User: The target is the zinc finger DksA/TraR C4-type domain-containing protein from Pseudomonadota.

Target sequence: MDEIDTSKFRERLETELEELTTLSEDASENRAPVELDQQSVGRLSRMDAMQVQQMAQAVERRRRDRIQKIRRALARIDDGDYGYCHDCDEPIAPGRLEIDPAAHLCVNCA

Starting minibinder: PSPELREAYEELLEEMVALARRLRRRAEASGDPEVQRKYEEAKRLIHRAKEVAAEGGSIEEVLGMMEEILELQ

A model of the two together, with the target as the first chain:
């Protein structure tokens, strides 16, 4: 049961993985610490700075989560399990894989 | 369900899926209709176990289903 053309999905996954790991490296190298304003209404300035930091941390977590999902999808291609639901082993609809090659759950398990 | 119970369900379901994947690989390699039938039964047991887990049902019932999948190997 090798009806799924994994070569095109592997290429898409590897391309996205490279983009994400390059962006993560650039963001880490260029990310400045949030400066704290020492002179004015410091409590309000610190709250704004903390919100920006929390948003940056959320973006970083989403990027790391996506990287991990892609690596798992690539491992599934290598293992011969690509295209099967992680939670029930039913086939994942081809349309879901076309939309997101890293999809790992069928619609019933999502 | 409690976090501990949910984690237990997840671990059992994950193992049940791993066993079903072994049957699928054997069915693909052998073309044996009996192995294919066992694989389909394993998938039915997984779906039923997921329903039991989602309803907060008995973990012993899920363990019984995993034992049934082990017997299919």
């Amino acid at each position: 049961m090798d009806e799924i053309d994994t070569s095109k999905f592997r290429e898409r996954l590897e391309t996205e993985l490279e983009e994400l790991t390059t962006l993560s490296e650039d963001a880490s190298e260029n990310r400045a610490p949030v400066e704290l304003d020492q002179q004015s209404v410091g409590r309000l300035s610190r709250m704004d700075a903390m919100q920006v930091q929390q948003m940056a941390q959320a973006v970083e977590r989403r990027r790391r989560d996506r990287i991990q999902k892609i690596r798992r999808a690539l491992a599934r291609i290598d293992d011969g399990d690509y295209g099967y639901c992680h939670d029930c082993d039913e086939p994942i609809a081809p349309g879901r894989l076309e939309i997101d090659p890293a999809a790992h759950l069928c619609v019933n398990c999502a | 369900p409690s976090p501990e119970l949910r984690e237990a369900y997840e671990e059992l379901l994950e193992e049940m899926v791993a066993l079903a994947r072994r049957l699928r690989r054997r069915a693909e390699a052998s073309g044996d209709p009996e192995v294919q039938r066992k694989y389909e039964e394993a998938k039915r047991l997984i779906h039923r176990a997921k329903e039991v887990a989602a309803e907060g049902g008995s973990i012993e019932e899920v363990l019984g289903m995993m034992e049934e999948i082990l017997e299919l190997q």

Advisor: All structures and outcomes here are computed predictions, with no binding measured.

User: Is binding enhanced by the binder mutations V17->F + K43->Y + K50->R?

Advisor: No, predicted binding is greatly diminished, so the start remains the parent sequence. There, V17 on helix 1 rests against target D87, while on helix 2, K43 forms a salt bridge with target E90 and K50 grazes the target. The variant has no reliable placement, perhaps reflecting aromatic crowding and a lost charge pair.

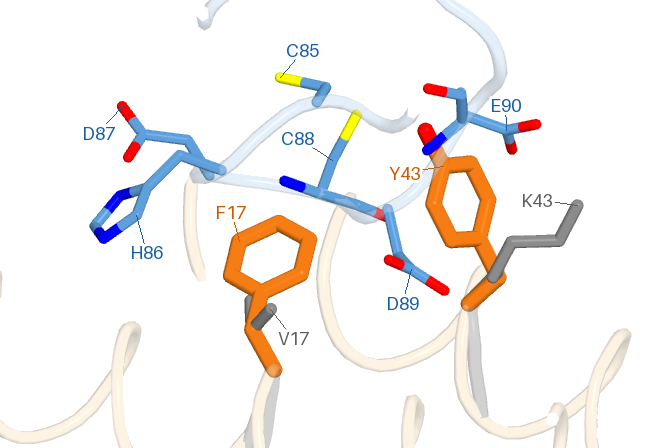
V17->F + K43->Y overlaid on the parent pose, with old side chains gray, new ones orange and target residues, including D87 and E90, blue. In every panel, a dashed line is a polar contact in that particular model; a bond that most other predictions lack is treated as absent in the text.

User: How would R21->L + H47->Q + K50->M change engagement with the target?

Advisor: It weakens predicted engagement sharply. In the parent sequence, R21 pairs with target D89, and H47 touches target C88 and hydrogen-bonds to E90. No clear pose emerges, and shedding positive charge plausibly suits this acidic loop poorly.

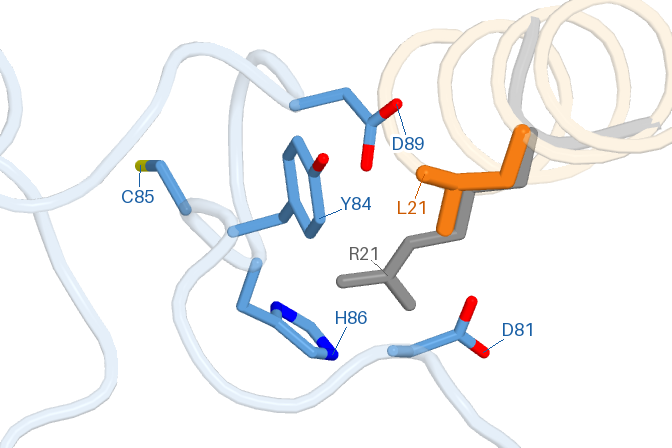
R21->L on the parent pose, near target H86 and D89.

User: What does E10->D + E28->Q + K43->I do to the strength of the complex?

Advisor: It weakens the modelled complex and leaves the pose uncertain. Binder E10 has no steady contact and E28 only brushes target Y84, so suspicion falls on isoleucine, which cannot replace K43's salt bridge.

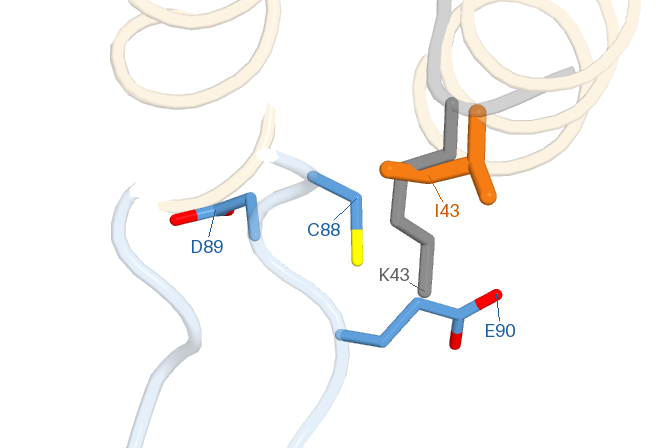
K43->I near target C88, D89 and E90.

User: Is binding enhanced by V17->K + R21->N + E28->D?

Advisor: No, it is predicted to fall steeply, with no dependable pose. Asparagine lacks the charge and reach that R21 offers target D89, and lysine may fit badly in valine's place.

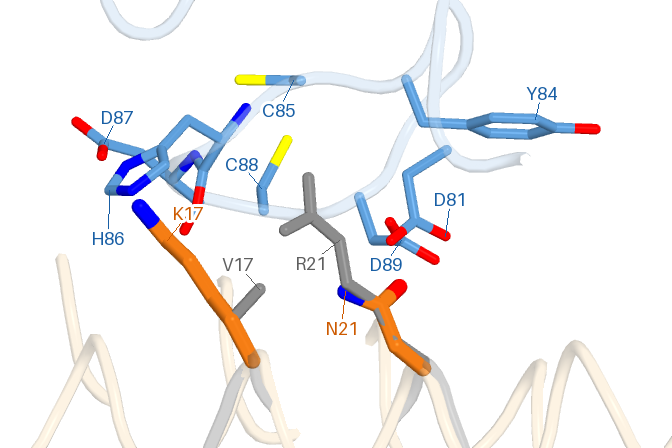
R21->N + V17->K on the parent pose, near target D87 and D89.

User: How would L13->H + K43->V + E67->R change engagement?

Advisor: Computed engagement is much weaker, and the new contacts are unresolved. Neither L13 on helix 1 nor E67 on helix 3 steadily touches the target, which again suggests the lost pairing with target E90 matters.

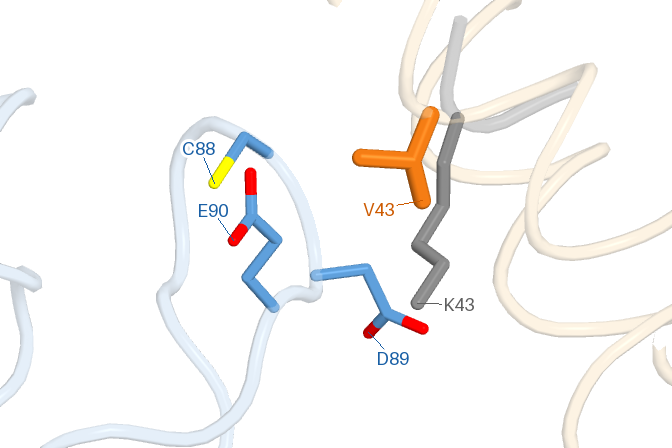
K43->V near target C88, D89 and E90.

User: What does R21->H + E28->D + K50->L do to the complex?

Advisor: It greatly weakens the predicted complex, which finds no settled arrangement. Histidine, shorter and mostly neutral, is probably a poorer partner than arginine for target D89, though the other mutations may contribute.

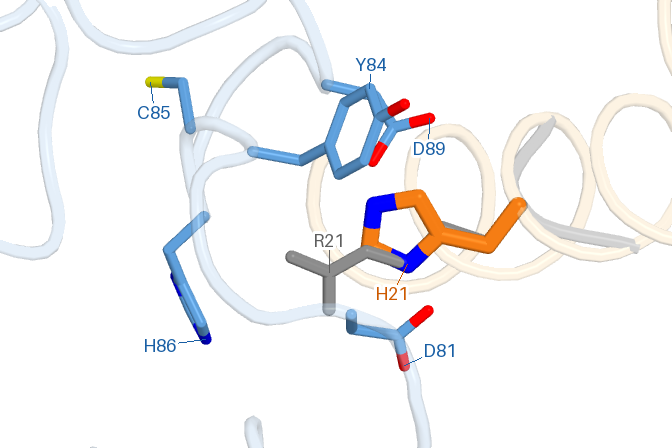
R21->H on the parent pose, near target H86 and D89.

User: Does Y39->K + K43->H + K50->L enhance binding?

Advisor: No, expected binding is far lower. On helix 2, Y39 hydrogen-bonds to the side chain and backbone of target D89, while K43 holds neighbouring E90. Replacing both may release that stretch of loop, but there is no trustworthy pose to check.

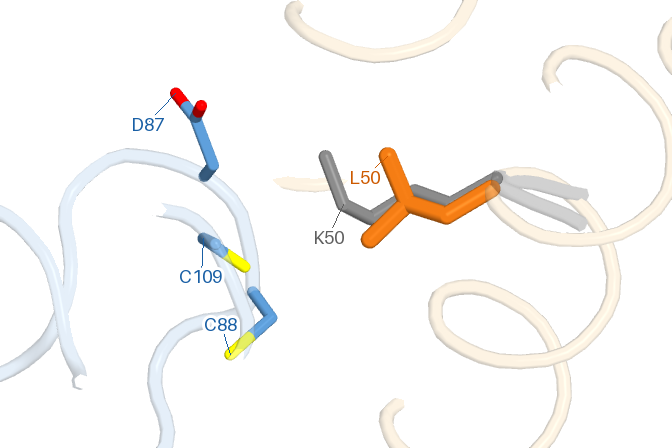
K50->L on the parent pose, near target D87, C88 and C109.

User: How would R21->L + R24->E + E28->D change engagement?

Advisor: It severely weakens modelled engagement, leaving no clear pose. R24 on helix 1 bridges target D81 and D89 and lies against Y84. Glutamate would likely repel those aspartates, just as R21's charge also disappears.

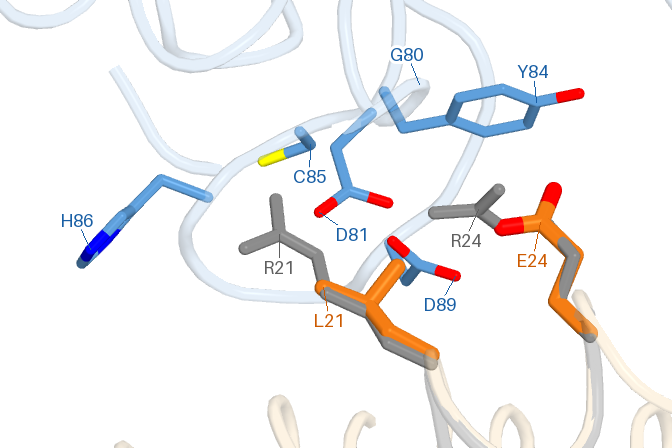
R21->L + R24->E on the parent pose, near target D81 and D89.

User: What does E28->Q + K38->R + Y39->W do to the complex?

Advisor: It strengthens the predicted complex, and all three mutations enter the parent sequence. W39 keeps a hydrogen bond to target D89, loses tyrosine's backbone bond, and lays its larger ring against target M1 and Y84. Q28 now touches M1 and hydrogen-bonds to Y84, perhaps because a neutral amide sits more easily on an acidic surface.

Binder R38, like K38, makes no steady contact, while R21 trades its D89 salt bridge for a hydrogen bond to the target's H86 backbone. Broader packing may explain the gain, but no single mutation can be credited.

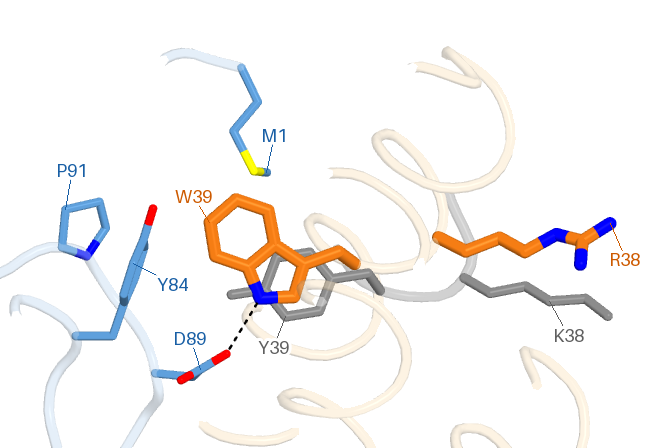
Y39->W + K38->R with target M1, Y84 and D89.

User: Is binding enhanced by A20->K + R21->K + H47->I?

Advisor: No, predicted binding drops heavily, and the placement is unreliable. Isoleucine cannot supply H47's hydrogen bond to target E90, and K21 may miss the target's H86 backbone. Binder A20 only skims target D89, but may leave little room for lysine.

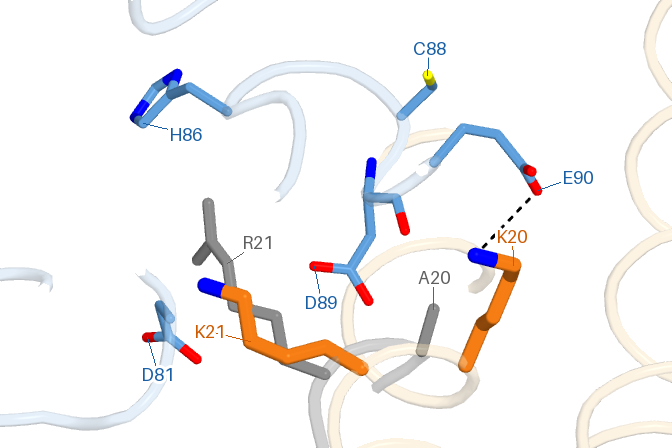
R21->K + A20->K near target H86 and D89.

User: How would A20->Y + R24->H + K43->R change engagement?

Advisor: It greatly weakens computed engagement, with no convincing pose. Besides its salt bridges, R24 in the parent sequence now touches target M1 and Y84 and hydrogen-bonds to the G80 backbone. Histidine probably cannot span that network, and tyrosine may crowd it.

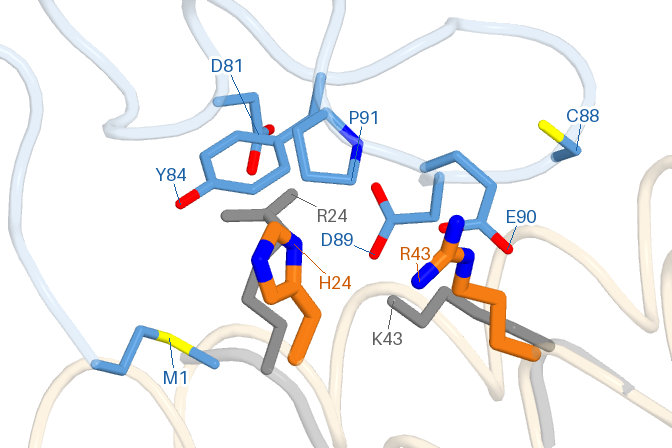
R24->H + K43->R on the parent pose, near target D81, D89 and E90.

User: What does R21->Q + R24->K + H47->V do to the complex?

Advisor: The modelled complex is far weaker and its geometry uncertain. Lysine keeps R24's charge but lacks the branched tip that can engage several partners. Losing the bonds to target H86 and E90 could also be responsible.

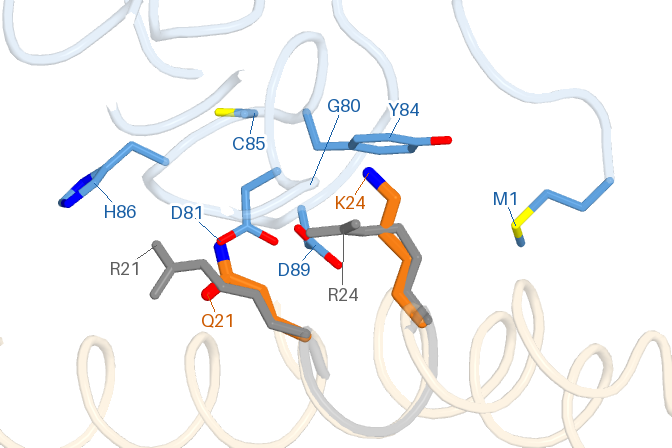
R24->K + R21->Q on the parent pose, near target D81, H86 and D89.

User: Does R21->K + R24->M + K50->H enhance binding?

Advisor: No, predicted binding is much diminished, without a definite pose. Binder K50 is only peripheral here, so a likelier cause is changing the arginines: methionine offers packing but no charge for target D81 and D89.

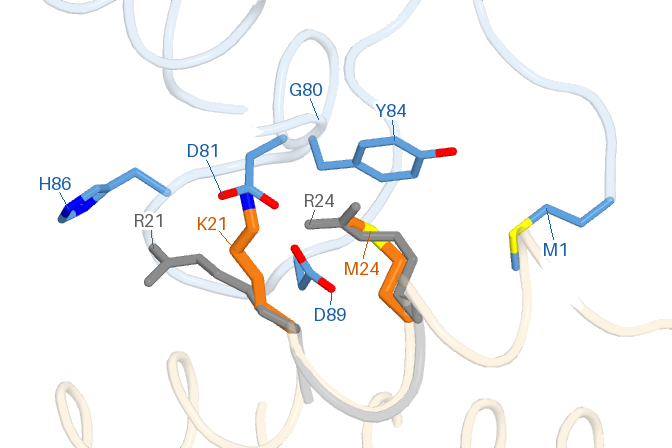
R24->M + R21->K on the parent pose, near target D81, H86 and D89.

User: How would E4->A + L13->N + M66->R change engagement?

Advisor: It greatly strengthens predicted engagement, and this variant becomes the parent sequence. Where L13 has no steady contact, N13's amide hydrogen-bonds to the backbone of target D87. Binder K50 now bonds to that backbone too, and V17 gains packing against target C88.

A closer hold on this loop plausibly explains the gain. Binder positions 4 and 66 make no steady contact before or after, but both mutations shift the net charge in the positive direction, which could also help.

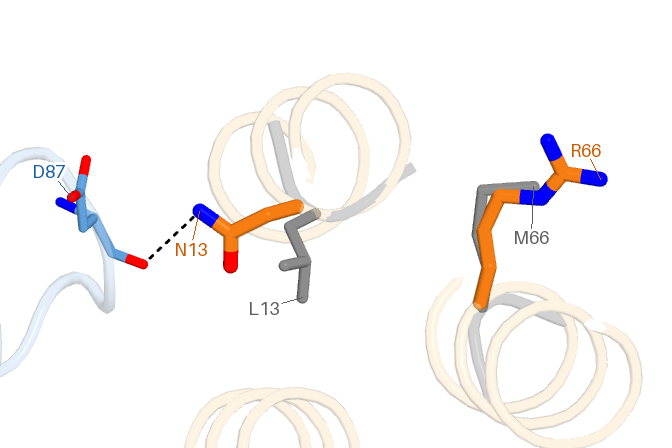
L13->N + M66->R with target D87.

User: What does V17->K + R24->N + Q36->L do to the complex?

Advisor: It sharply weakens the computed complex, and the new contacts cannot be assigned. In the parent sequence, V17 sits against target D87 and C88, and Q36 against target M1. Both contacts may suffer, and short, neutral asparagine cannot reproduce R24's salt bridges.

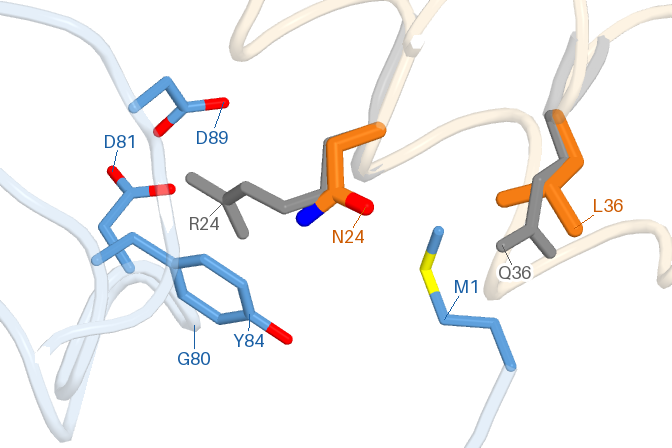
R24->N + Q36->L on the parent pose, near target M1, D81 and D89.

User: Is binding enhanced by A20->N + R24->K + I46->M?

Advisor: No, expected binding falls a long way, with no secure pose. This again suggests charge alone is insufficient at position 24, although enlarging A20 or disturbing I46's fit against target C88 could also explain it.

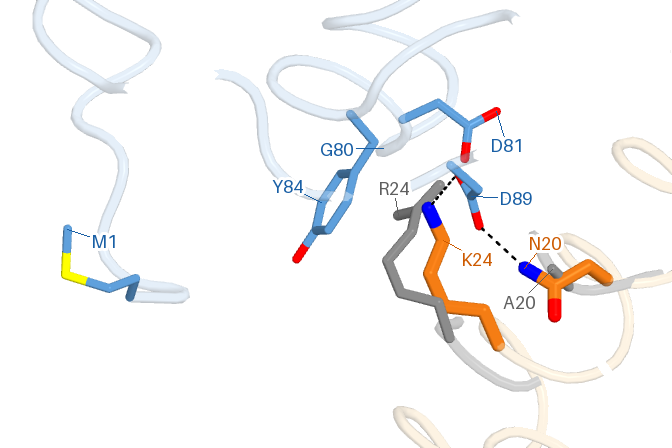
R24->K + A20->N near target G80, D81 and D89.

User: How would N13->L + V17->W + K50->L change engagement?

Advisor: It weakens modelled engagement drastically, leaving the pose undetermined. Leucine side chains cannot make the hydrogen bonds that N13 and K50 donate to the target's D87 backbone, and tryptophan may be too large for valine's space.

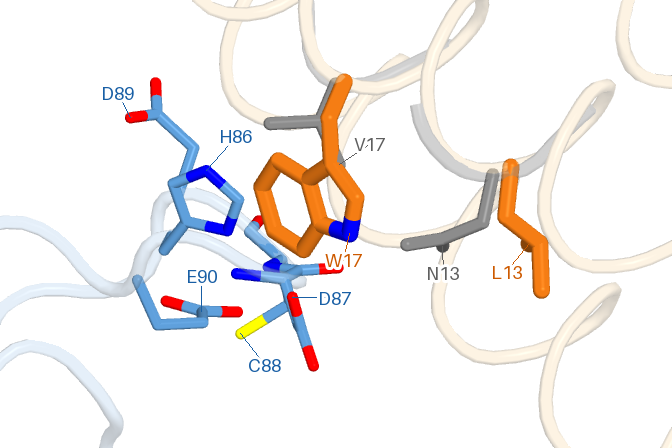
V17->W + N13->L on the parent pose, near target D87 and C88.

User: Which design comes out best, and what does this target want from a binder?

Advisor: The best carries E4->A + L13->N + E28->Q + K38->R + Y39->W + M66->R and is predicted to bind far better than the start.

Its sequence: PSPALREAYEELNEEMVALARRLRRRAQASGDPEVQRRWEEAKRLIHRAKEVAAEGGSIEEVLGMREEILELQ

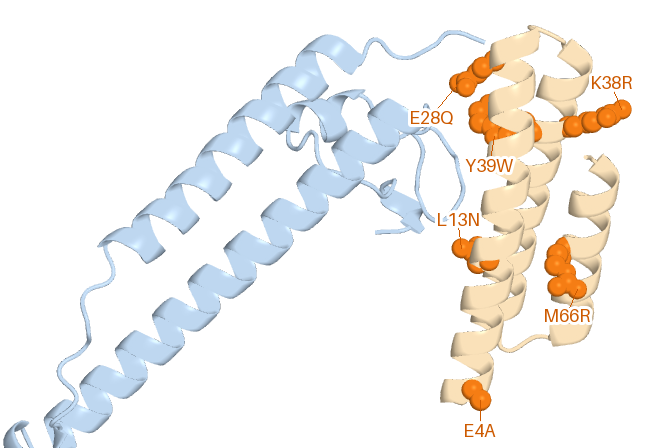
The final complex, with the target pale blue, the binder pale orange and side chains that differ from the start as orange spheres.

The predictions favor two helices presenting positive charges and hydrogen-bond donors to the target's acidic loop. Binder R24 pairs with target D81 and D89, while K43 and H47 hold target E90. The target's backbone also offers partners: G80 for binder R24, H86 for R21, and D87 for N13 and K50.

For packing, they favor branched aliphatic side chains at binder positions 17 and 46 against target C88, tryptophan at 39 and glutamine at 28 against target M1 and Y84, and glutamine at 36 beside M1.

They disfavor replacing binder R21, R24 or K43, even with another positive residue, enlarging V17 or A20, and removing the donors at 47 and 50. Every round changes several residues together, so these preferences for individual positions remain inferences.